Student: The target is a cyclophilin-like domain-containing protein from Oscillospiraceae: MINLQIGERNLTAELEGNSSAQAFLELLQEGPVTVQMHDYGNFEKVGPLPTSLPENNQQITTEPGDIILYQGNSITVYYDVNTWNFTRLGRVQGVTQQELKDILGEGDVAITFTLSNS

The starting binder is this nanobody, numbered sequentially along the chain: EVQLVESGGGLVQPGGSLTLSCAASGSTSSINVMAWYRQAPGKKRELVAGIDSGGYTNYMDSVKGRFTISRDNAKNSVYLQMNSLRAEDTAVYYCTAGDGPGRGVSYYKYWGQGTLVTVSS

Backbone model:
């Protein structure tokens, strides 16, 4: 499990069981990662990772809460449906689409990824 | 701003081939995905094929095996090779571009004026 801190709010996500998600976990073991995210397409928040991660690309149709790696160096949090060549890193748990959209807000947002202590 | 200029449309017989070209100019550094949409009379615009900066391609089912999208990143140009053309391929074809990958029209911020492809005997 990992945490997403968005302003004063904290969400939890379950990681996928692939080598890309494992590499992301290992990156978070070194400390929190803050990503400056931009809204794109009215479907996602996207920003650059500090390093590239291994890819496990498949044609994926996203769902709200999906955490996606694109081209090894871009991380996204989806709040709507899109289909492309992506690697899923994980999925935010325990929120509806509307709750996630409200928490992410309009426009740019900073998201800090940390390890869960549980 | 990005400007997209299509070329290569025209009249062709069924079973024939055409190559569409599109060149992007202006503020092209933000372009990741280039794509072709088409719209036939009375129908919605539909994604025909898209290609991202890494070369991943996405095709609508009815054109798979017949159409090939390719791009030249240095020239910010995209091409659509259309083979084994059928009457149902008749449409206005639009070059499109966007910052990131997607199948929805909202992912494509820039649109060309369109080039007509007519498949008729």
């Amino acid at each position: 499990m990992i945490n997403l801190q968005i302003g004063e709010r904290n969400l939890t996500a379950e990681l996928e069981g692939n080598s890309s998600a494992q590499a992301f976990l290992e990156l978070l073991q070194e400390g929190p990662v803050t990503v400056q995210m931009h809204d794109y397409g009215n479907f996602e928040k996207v920003g650059p990772l500090p390093t590239s991660l291994p890819e496990n690309n498949q044609q994926i149709t996203t769902e709200p809460g999906d955490i996606i790696l694109y081209q090894g160096n871009s991380i996204t949090v989806y709040y709507d449906v899109n289909t492309w060549n992506f690697t899923r890193l994980g999925r935010v748990q325990g929120v509806t689409q509307q709750e996630l959209k409200d928490i992410l807000g309009e426009g740019d947002v900073a998201i800090t990824f940390t390890l869960s202590n549980s | 701003e990005v400007q997209l200029v299509e070329s290569g449309g025209g009249l062709v017989q069924p079973g024939g081939s055409l190559t569409l070209s599109c060149a992007a100019s202006g503020s092209t550094s933000s372009i990741n995905v280039m794509a072709w949409y088409r719209q036939a009379p009375g129908k919605k615009r539909e994604l025909v094929a898209g290609i991202d900066s890494g070369g991943y391609t996405n095709y609508m089912d009815s054109v798979k095996g017949r159409f090939t999208i390719s791009r030249d990143n240095a020239k910010n140009s995209v091409y659509l090779q259309m083979n084994s053309l059928r009457a149902e391929d008749t449409a206005v074809y639009y070059c499109t571009a966007g910052d990131g990958p997607g199948r929805g029209v909202s992912y494509y911020k820039y649109w060309g004026q369109g080039t007509l492809v007519t498949v008729s005997s």

Tutor: All the structures and binding effects we discuss are computed predictions, not measurements.

Student: The first variant is N32W, in CDR1. The binder's Asn32 hydrogen-bonds to target Tyr70 and Gln71. What does tryptophan do there?

Tutor: Predicted binding is greatly reduced, so the starting design remains the incumbent. The variant has no reliable placement on the target. The bulky indole probably cannot reproduce the hydrogen bonds of the small amide.

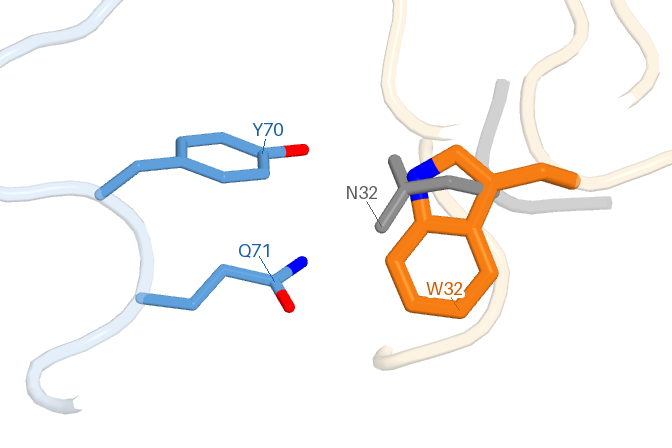
N32W beside target Tyr70 and Gln71, with the old side chain gray, the new one orange and target residues blue. Only one of the repeated predictions is pictured each time, with dashes for its possible hydrogen bonds; the text goes by what most predictions agree on, which may be fewer bonds.

Student: What about D99L in CDR3? Asp99 rests against target Tyr40 and hydrogen-bonds to it through its own backbone.

Tutor: The mutation is predicted to be neutral, and the incumbent keeps aspartate. Leucine makes both of the same contacts. A backbone bond needs no particular side chain, and the negative charge seems to matter little here.

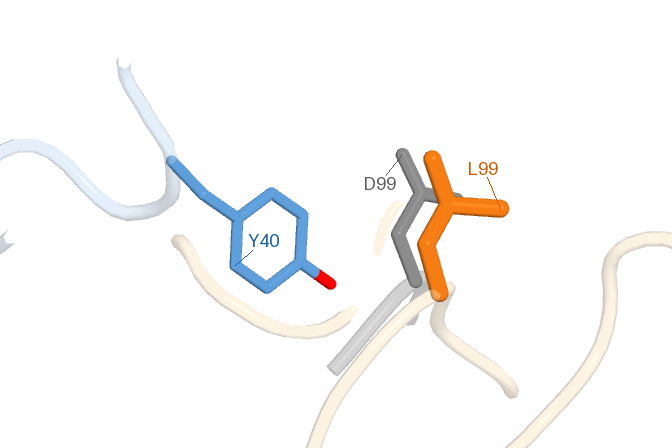
D99L next to target Tyr40.

Student: Gly102, in the same loop, only grazes target Asn82 and Trp84. How does G102Q fare?

Tutor: It is predicted to be highly damaging and is dropped. No dependable complex emerges, and such light contacts do not explain the loss. The loop may need a backbone shape that glycine adopts easily, or there may be no room for a side chain.

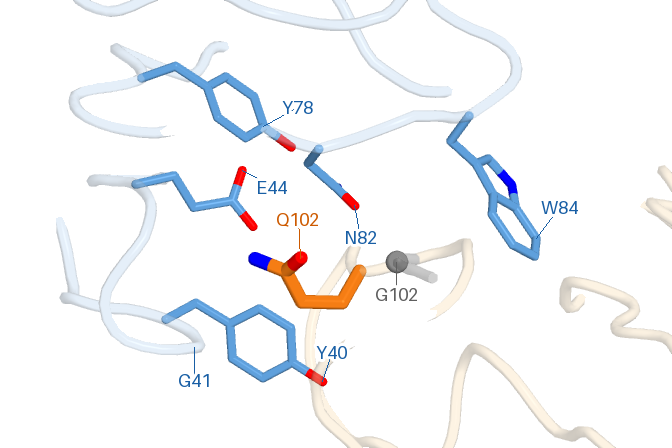
G102Q laid onto the incumbent's pose, with target Tyr40, Gly41, Glu44, Tyr78, Asn82 and Trp84.

Student: In CDR2, Asp52 hydrogen-bonds to target Tyr70 and Trp84 and lies against that tryptophan. What happens with D52L?

Tutor: The predicted effect is strongly negative, so Asp52 stays. How the variant would sit is uncertain. Leucine branches much as aspartate does, but it cannot accept hydrogen bonds from a tyrosine hydroxyl or an indole NH, which is the likely problem.

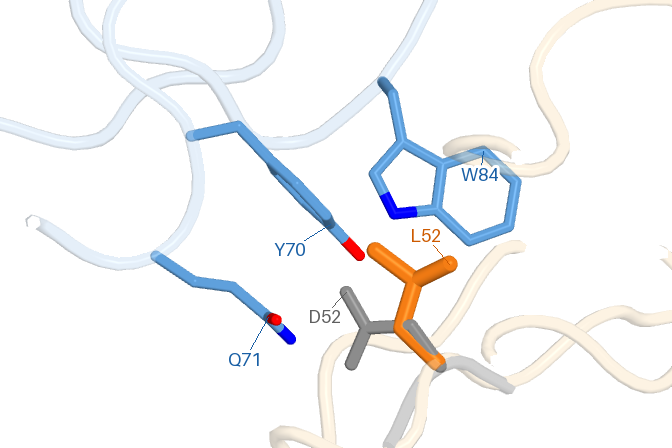
D52L superimposed on the incumbent's pose, near target Tyr70, Gln71 and Trp84.

Student: Its neighbor Ile51 has only marginal contact with target Trp84. What comes of I51V?

Tutor: Predicted binding is essentially unchanged, and the mutation is not carried forward. Valine makes no consistent contact with the target, so the methyl group's worth of bulk that is lost apparently contributes little.

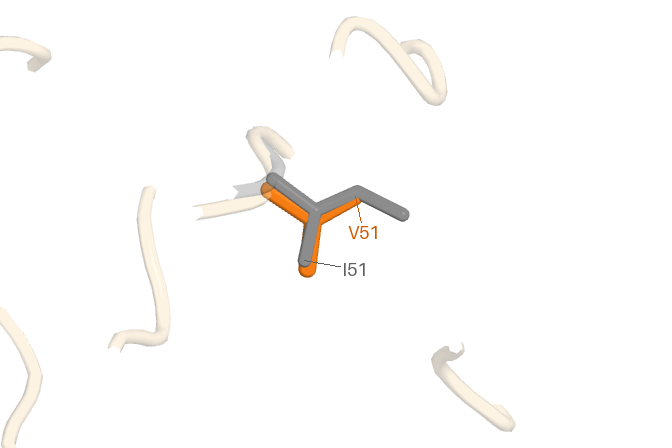
I51V, with no target residue close enough to be drawn.

Student: Gly54, also in CDR2, just brushes target Gln71. And G54T?

Tutor: That variant is predicted to bind more weakly, and the incumbent stands. Its position on the target is unresolved, so contacts offer no explanation. A beta-branched threonine might strain a turn that suits glycine.

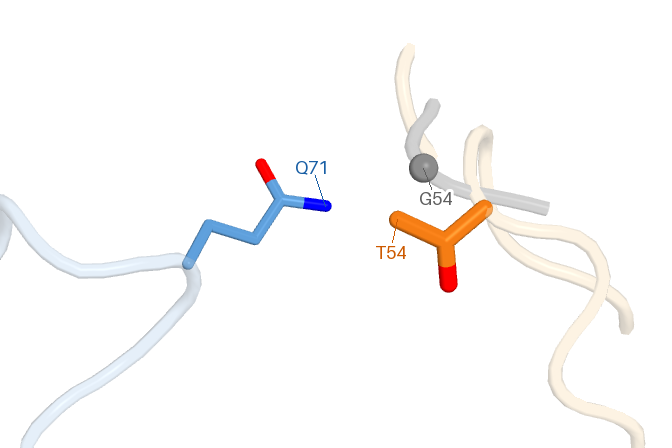
G54T near target Gln71.

Student: Pro101 in CDR3 nestles against target Tyr70, Trp84 and Phe86, while its backbone hydrogen-bonds to target Asn82. What does P101Y do?

Tutor: It is predicted to be deleterious, so proline is retained. No trustworthy binding mode is found. Proline's compact ring probably fits this aromatic cluster while stiffening the loop, and tyrosine may be too large to take its place.

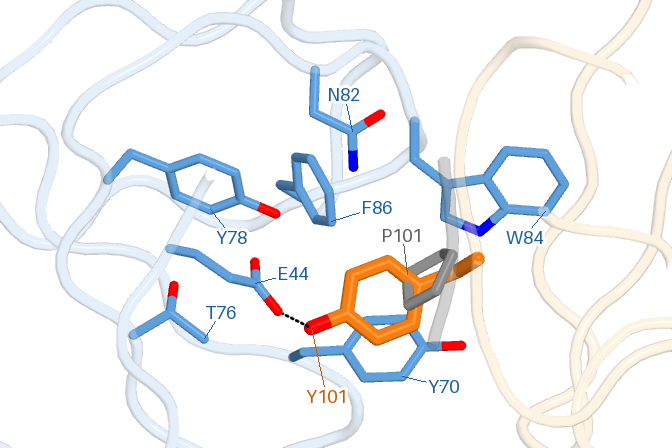
P101Y among target residues including Tyr70, Asn82, Trp84 and Phe86.

Student: How about R103N? The binder's Arg103 leans on target Thr83 and uses its backbone to hydrogen-bond to target Asn82.

Tutor: This is predicted to be tolerated, with no clear gain, so the incumbent keeps arginine. Asparagine preserves both contacts and adds a hydrogen bond to the backbone of target Thr83. Neither length nor positive charge appears essential here.

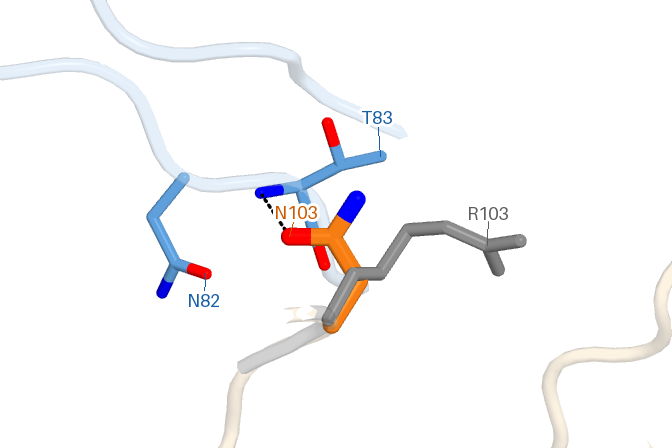
R103N alongside target Asn82 and Thr83.

Student: Further along CDR3, Tyr108 scarcely reaches target Trp84. What is the result of Y108M?

Tutor: Predicted binding is sharply reduced, and tyrosine stays. The variant cannot be placed with confidence, and the faint original contact does not account for that. Perhaps the aromatic ring supports the shape of CDR3 from within the nanobody.

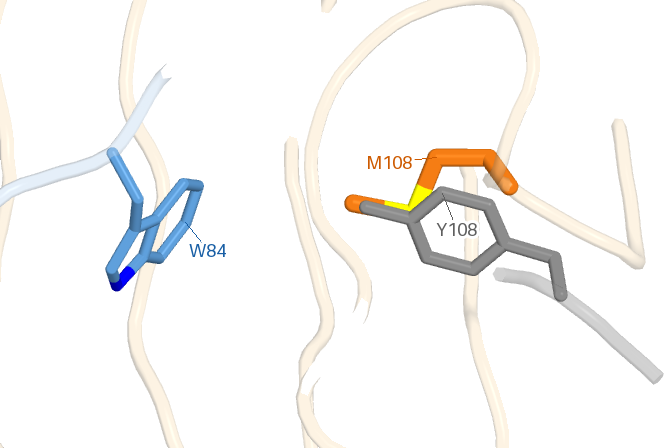
Y108M near target Trp84.

Student: The binder's Gly100 makes a backbone hydrogen bond to target Tyr40. What follows from G100R?

Tutor: Predicted binding is improved, and this variant becomes the incumbent. Arg100 lies along target Tyr40, Glu44 and Val46, forms a salt bridge with that glutamate, and hydrogen-bonds to target Ser74 and Thr76. It seems to fill space over the target's strands that glycine leaves empty, with its aliphatic stem against nonpolar surface and its guanidinium among polar partners.

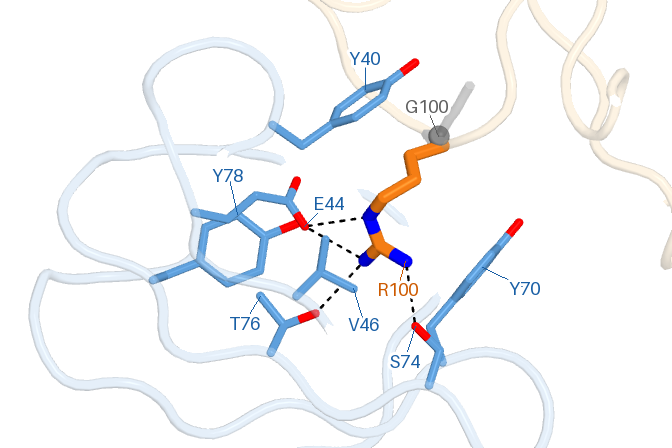
G100R with target residues including Tyr40, Glu44, Val46, Ser74 and Thr76.

Student: Back in CDR2, Asp52 has its hydrogen bonds to target Tyr70 and Trp84. How does D52M compare with the new incumbent?

Tutor: It is predicted to bind far more weakly and is discarded. No convincing arrangement of the complex appears. Flexible methionine fares as poorly as branched leucine, which suggests that the missing polar group matters more than shape.

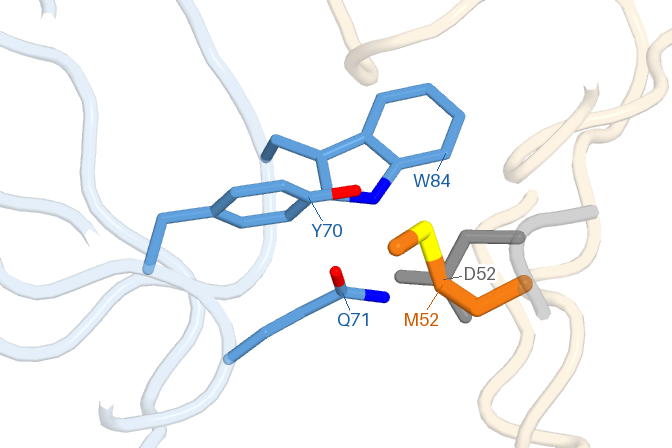
D52M beside target Tyr70, Gln71 and Trp84.

Student: And P101W, replacing the proline that sits against target Tyr70, Trp84 and Phe86?

Tutor: The predicted effect is negative and large, so Pro101 remains. The binding geometry is again uncertain. Taken with the tyrosine variant, this suggests that an aromatic patch on the target need not have room for another large ring.

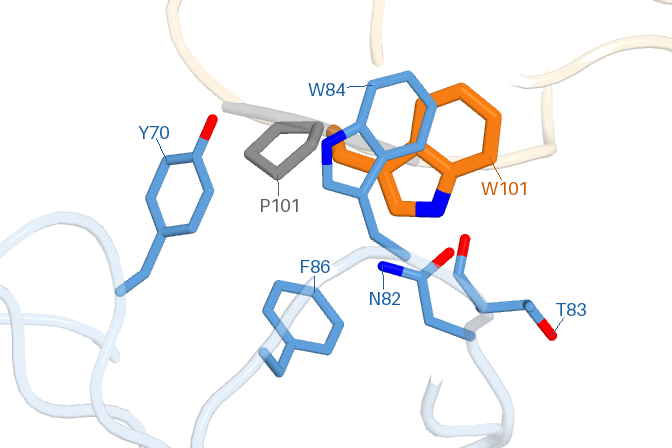
P101W overlaid on the incumbent's pose, with target Tyr70, Asn82, Thr83, Trp84 and Phe86.

Student: The binder's Arg100 touches target Tyr40 and Val46, pairs with Glu44 and hydrogen-bonds to Ser74 and Thr76. What does R100K give?

Tutor: Predicted binding is reduced, and the incumbent keeps arginine. Lysine retains the salt bridge and the packing against target Tyr40 and Val46, and its backbone bonds to Tyr40. However, the bonds to target Ser74 and Thr76 vanish, and binder Pro101 loses contact with target Phe86. Charge alone seems insufficient, probably because the broad guanidinium reaches partners that lysine's amine cannot serve together.

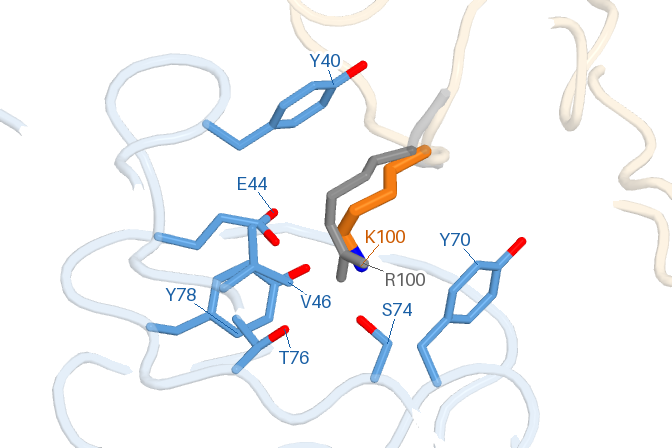
R100K with target residues including Tyr40, Glu44, Val46, Ser74 and Thr76.

Student: Gly104 in CDR3 has no lasting contact with the target. What happens with G104S?

Tutor: The mutation is predicted to be beneficial and joins G100R in the incumbent. Ser104 now rests against target Phe43. The gain may come from that added packing, and perhaps also from a less flexible loop.

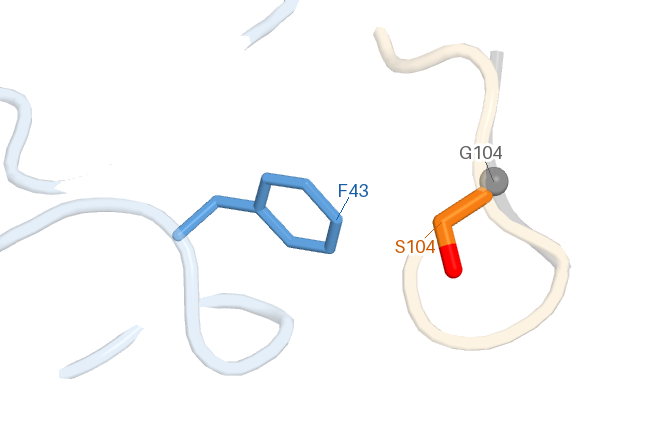
G104S next to target Phe43.

Student: In this incumbent, Tyr56 of CDR2 lies against target Asn85. What about Y56H?

Tutor: The predicted effect is neutral, so tyrosine is kept. Histidine meets the same target residue, suggesting that a smaller flat ring serves about equally well.

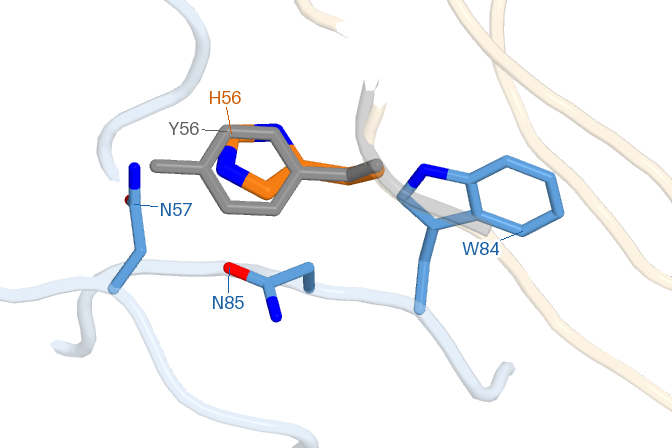
Y56H near target Asn57, Trp84 and Asn85.

Student: Asn58, also in CDR2, hydrogen-bonds to the backbone of target Thr83 and touches target Trp84. How does N58V fare?

Tutor: It is predicted to bind more tightly and becomes the incumbent. Valine gives up the hydrogen bond but stays against target Trp84. Elsewhere, binder Asn32 gains packing against target Tyr70, binder Arg103 bonds to the backbone of target Thr83, and binder Lys109 meets target Tyr40. A nonpolar side chain may suit the indole better, though a small settling of the whole interface could also contribute.

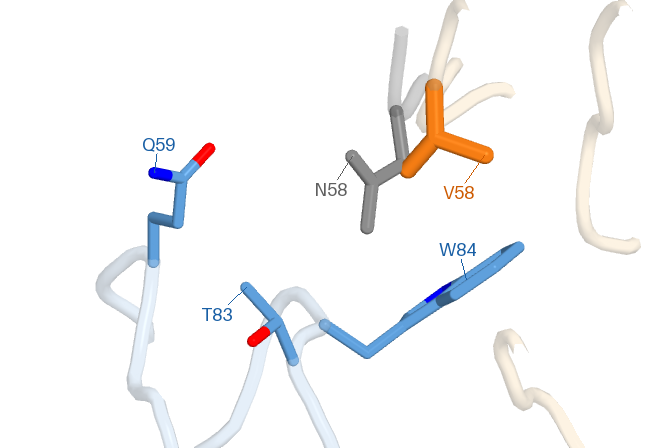
N58V beside target Gln59, Thr83 and Trp84.

Student: Which design comes out best overall?

Tutor: The one carrying G100R, G104S and N58V. It is predicted to bind far more tightly than the starting nanobody, and its interface is modelled with confidence.

Its sequence is: EVQLVESGGGLVQPGGSLTLSCAASGSTSSINVMAWYRQAPGKKRELVAGIDSGGYTVYMDSVKGRFTISRDNAKNSVYLQMNSLRAEDTAVYYCTAGDRPGRSVSYYKYWGQGTLVTVSS

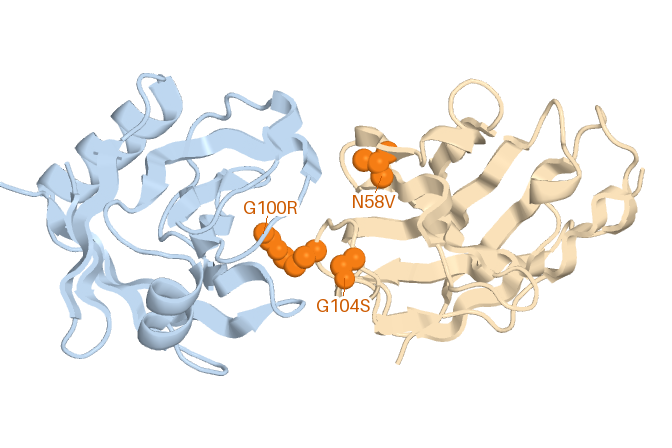
The whole final complex, with the target pale blue, the binder pale orange and the side chains that differ from the start as orange spheres.

Student: So what does this target want from a binder?

Tutor: The predictions favor small, well-matched partners around target Tyr70, Gln71, Trp84 and Phe86. On the binder, that means polar Asn32 and Asp52 for hydrogen bonds, compact Pro101 in the aromatic cluster, and nonpolar Val58 against the tryptophan. They also favor arginine over glycine or lysine at binder position 100, where it reaches target Glu44, Ser74 and Thr76, and serine at 104 beside target Phe43. Binder Tyr107 contacts target Tyr40, Phe43, Glu44 and Asn82, although no variant tests its importance.

Binder positions 51, 56, 99 and 103 accept the substitutions tried, without predicted gain. The predictions argue against large aromatics at 32 or 101, hydrophobic replacements for Asp52, and assuming that Gly54, Gly102 or Tyr108 is free to change just because it makes so little contact with the target.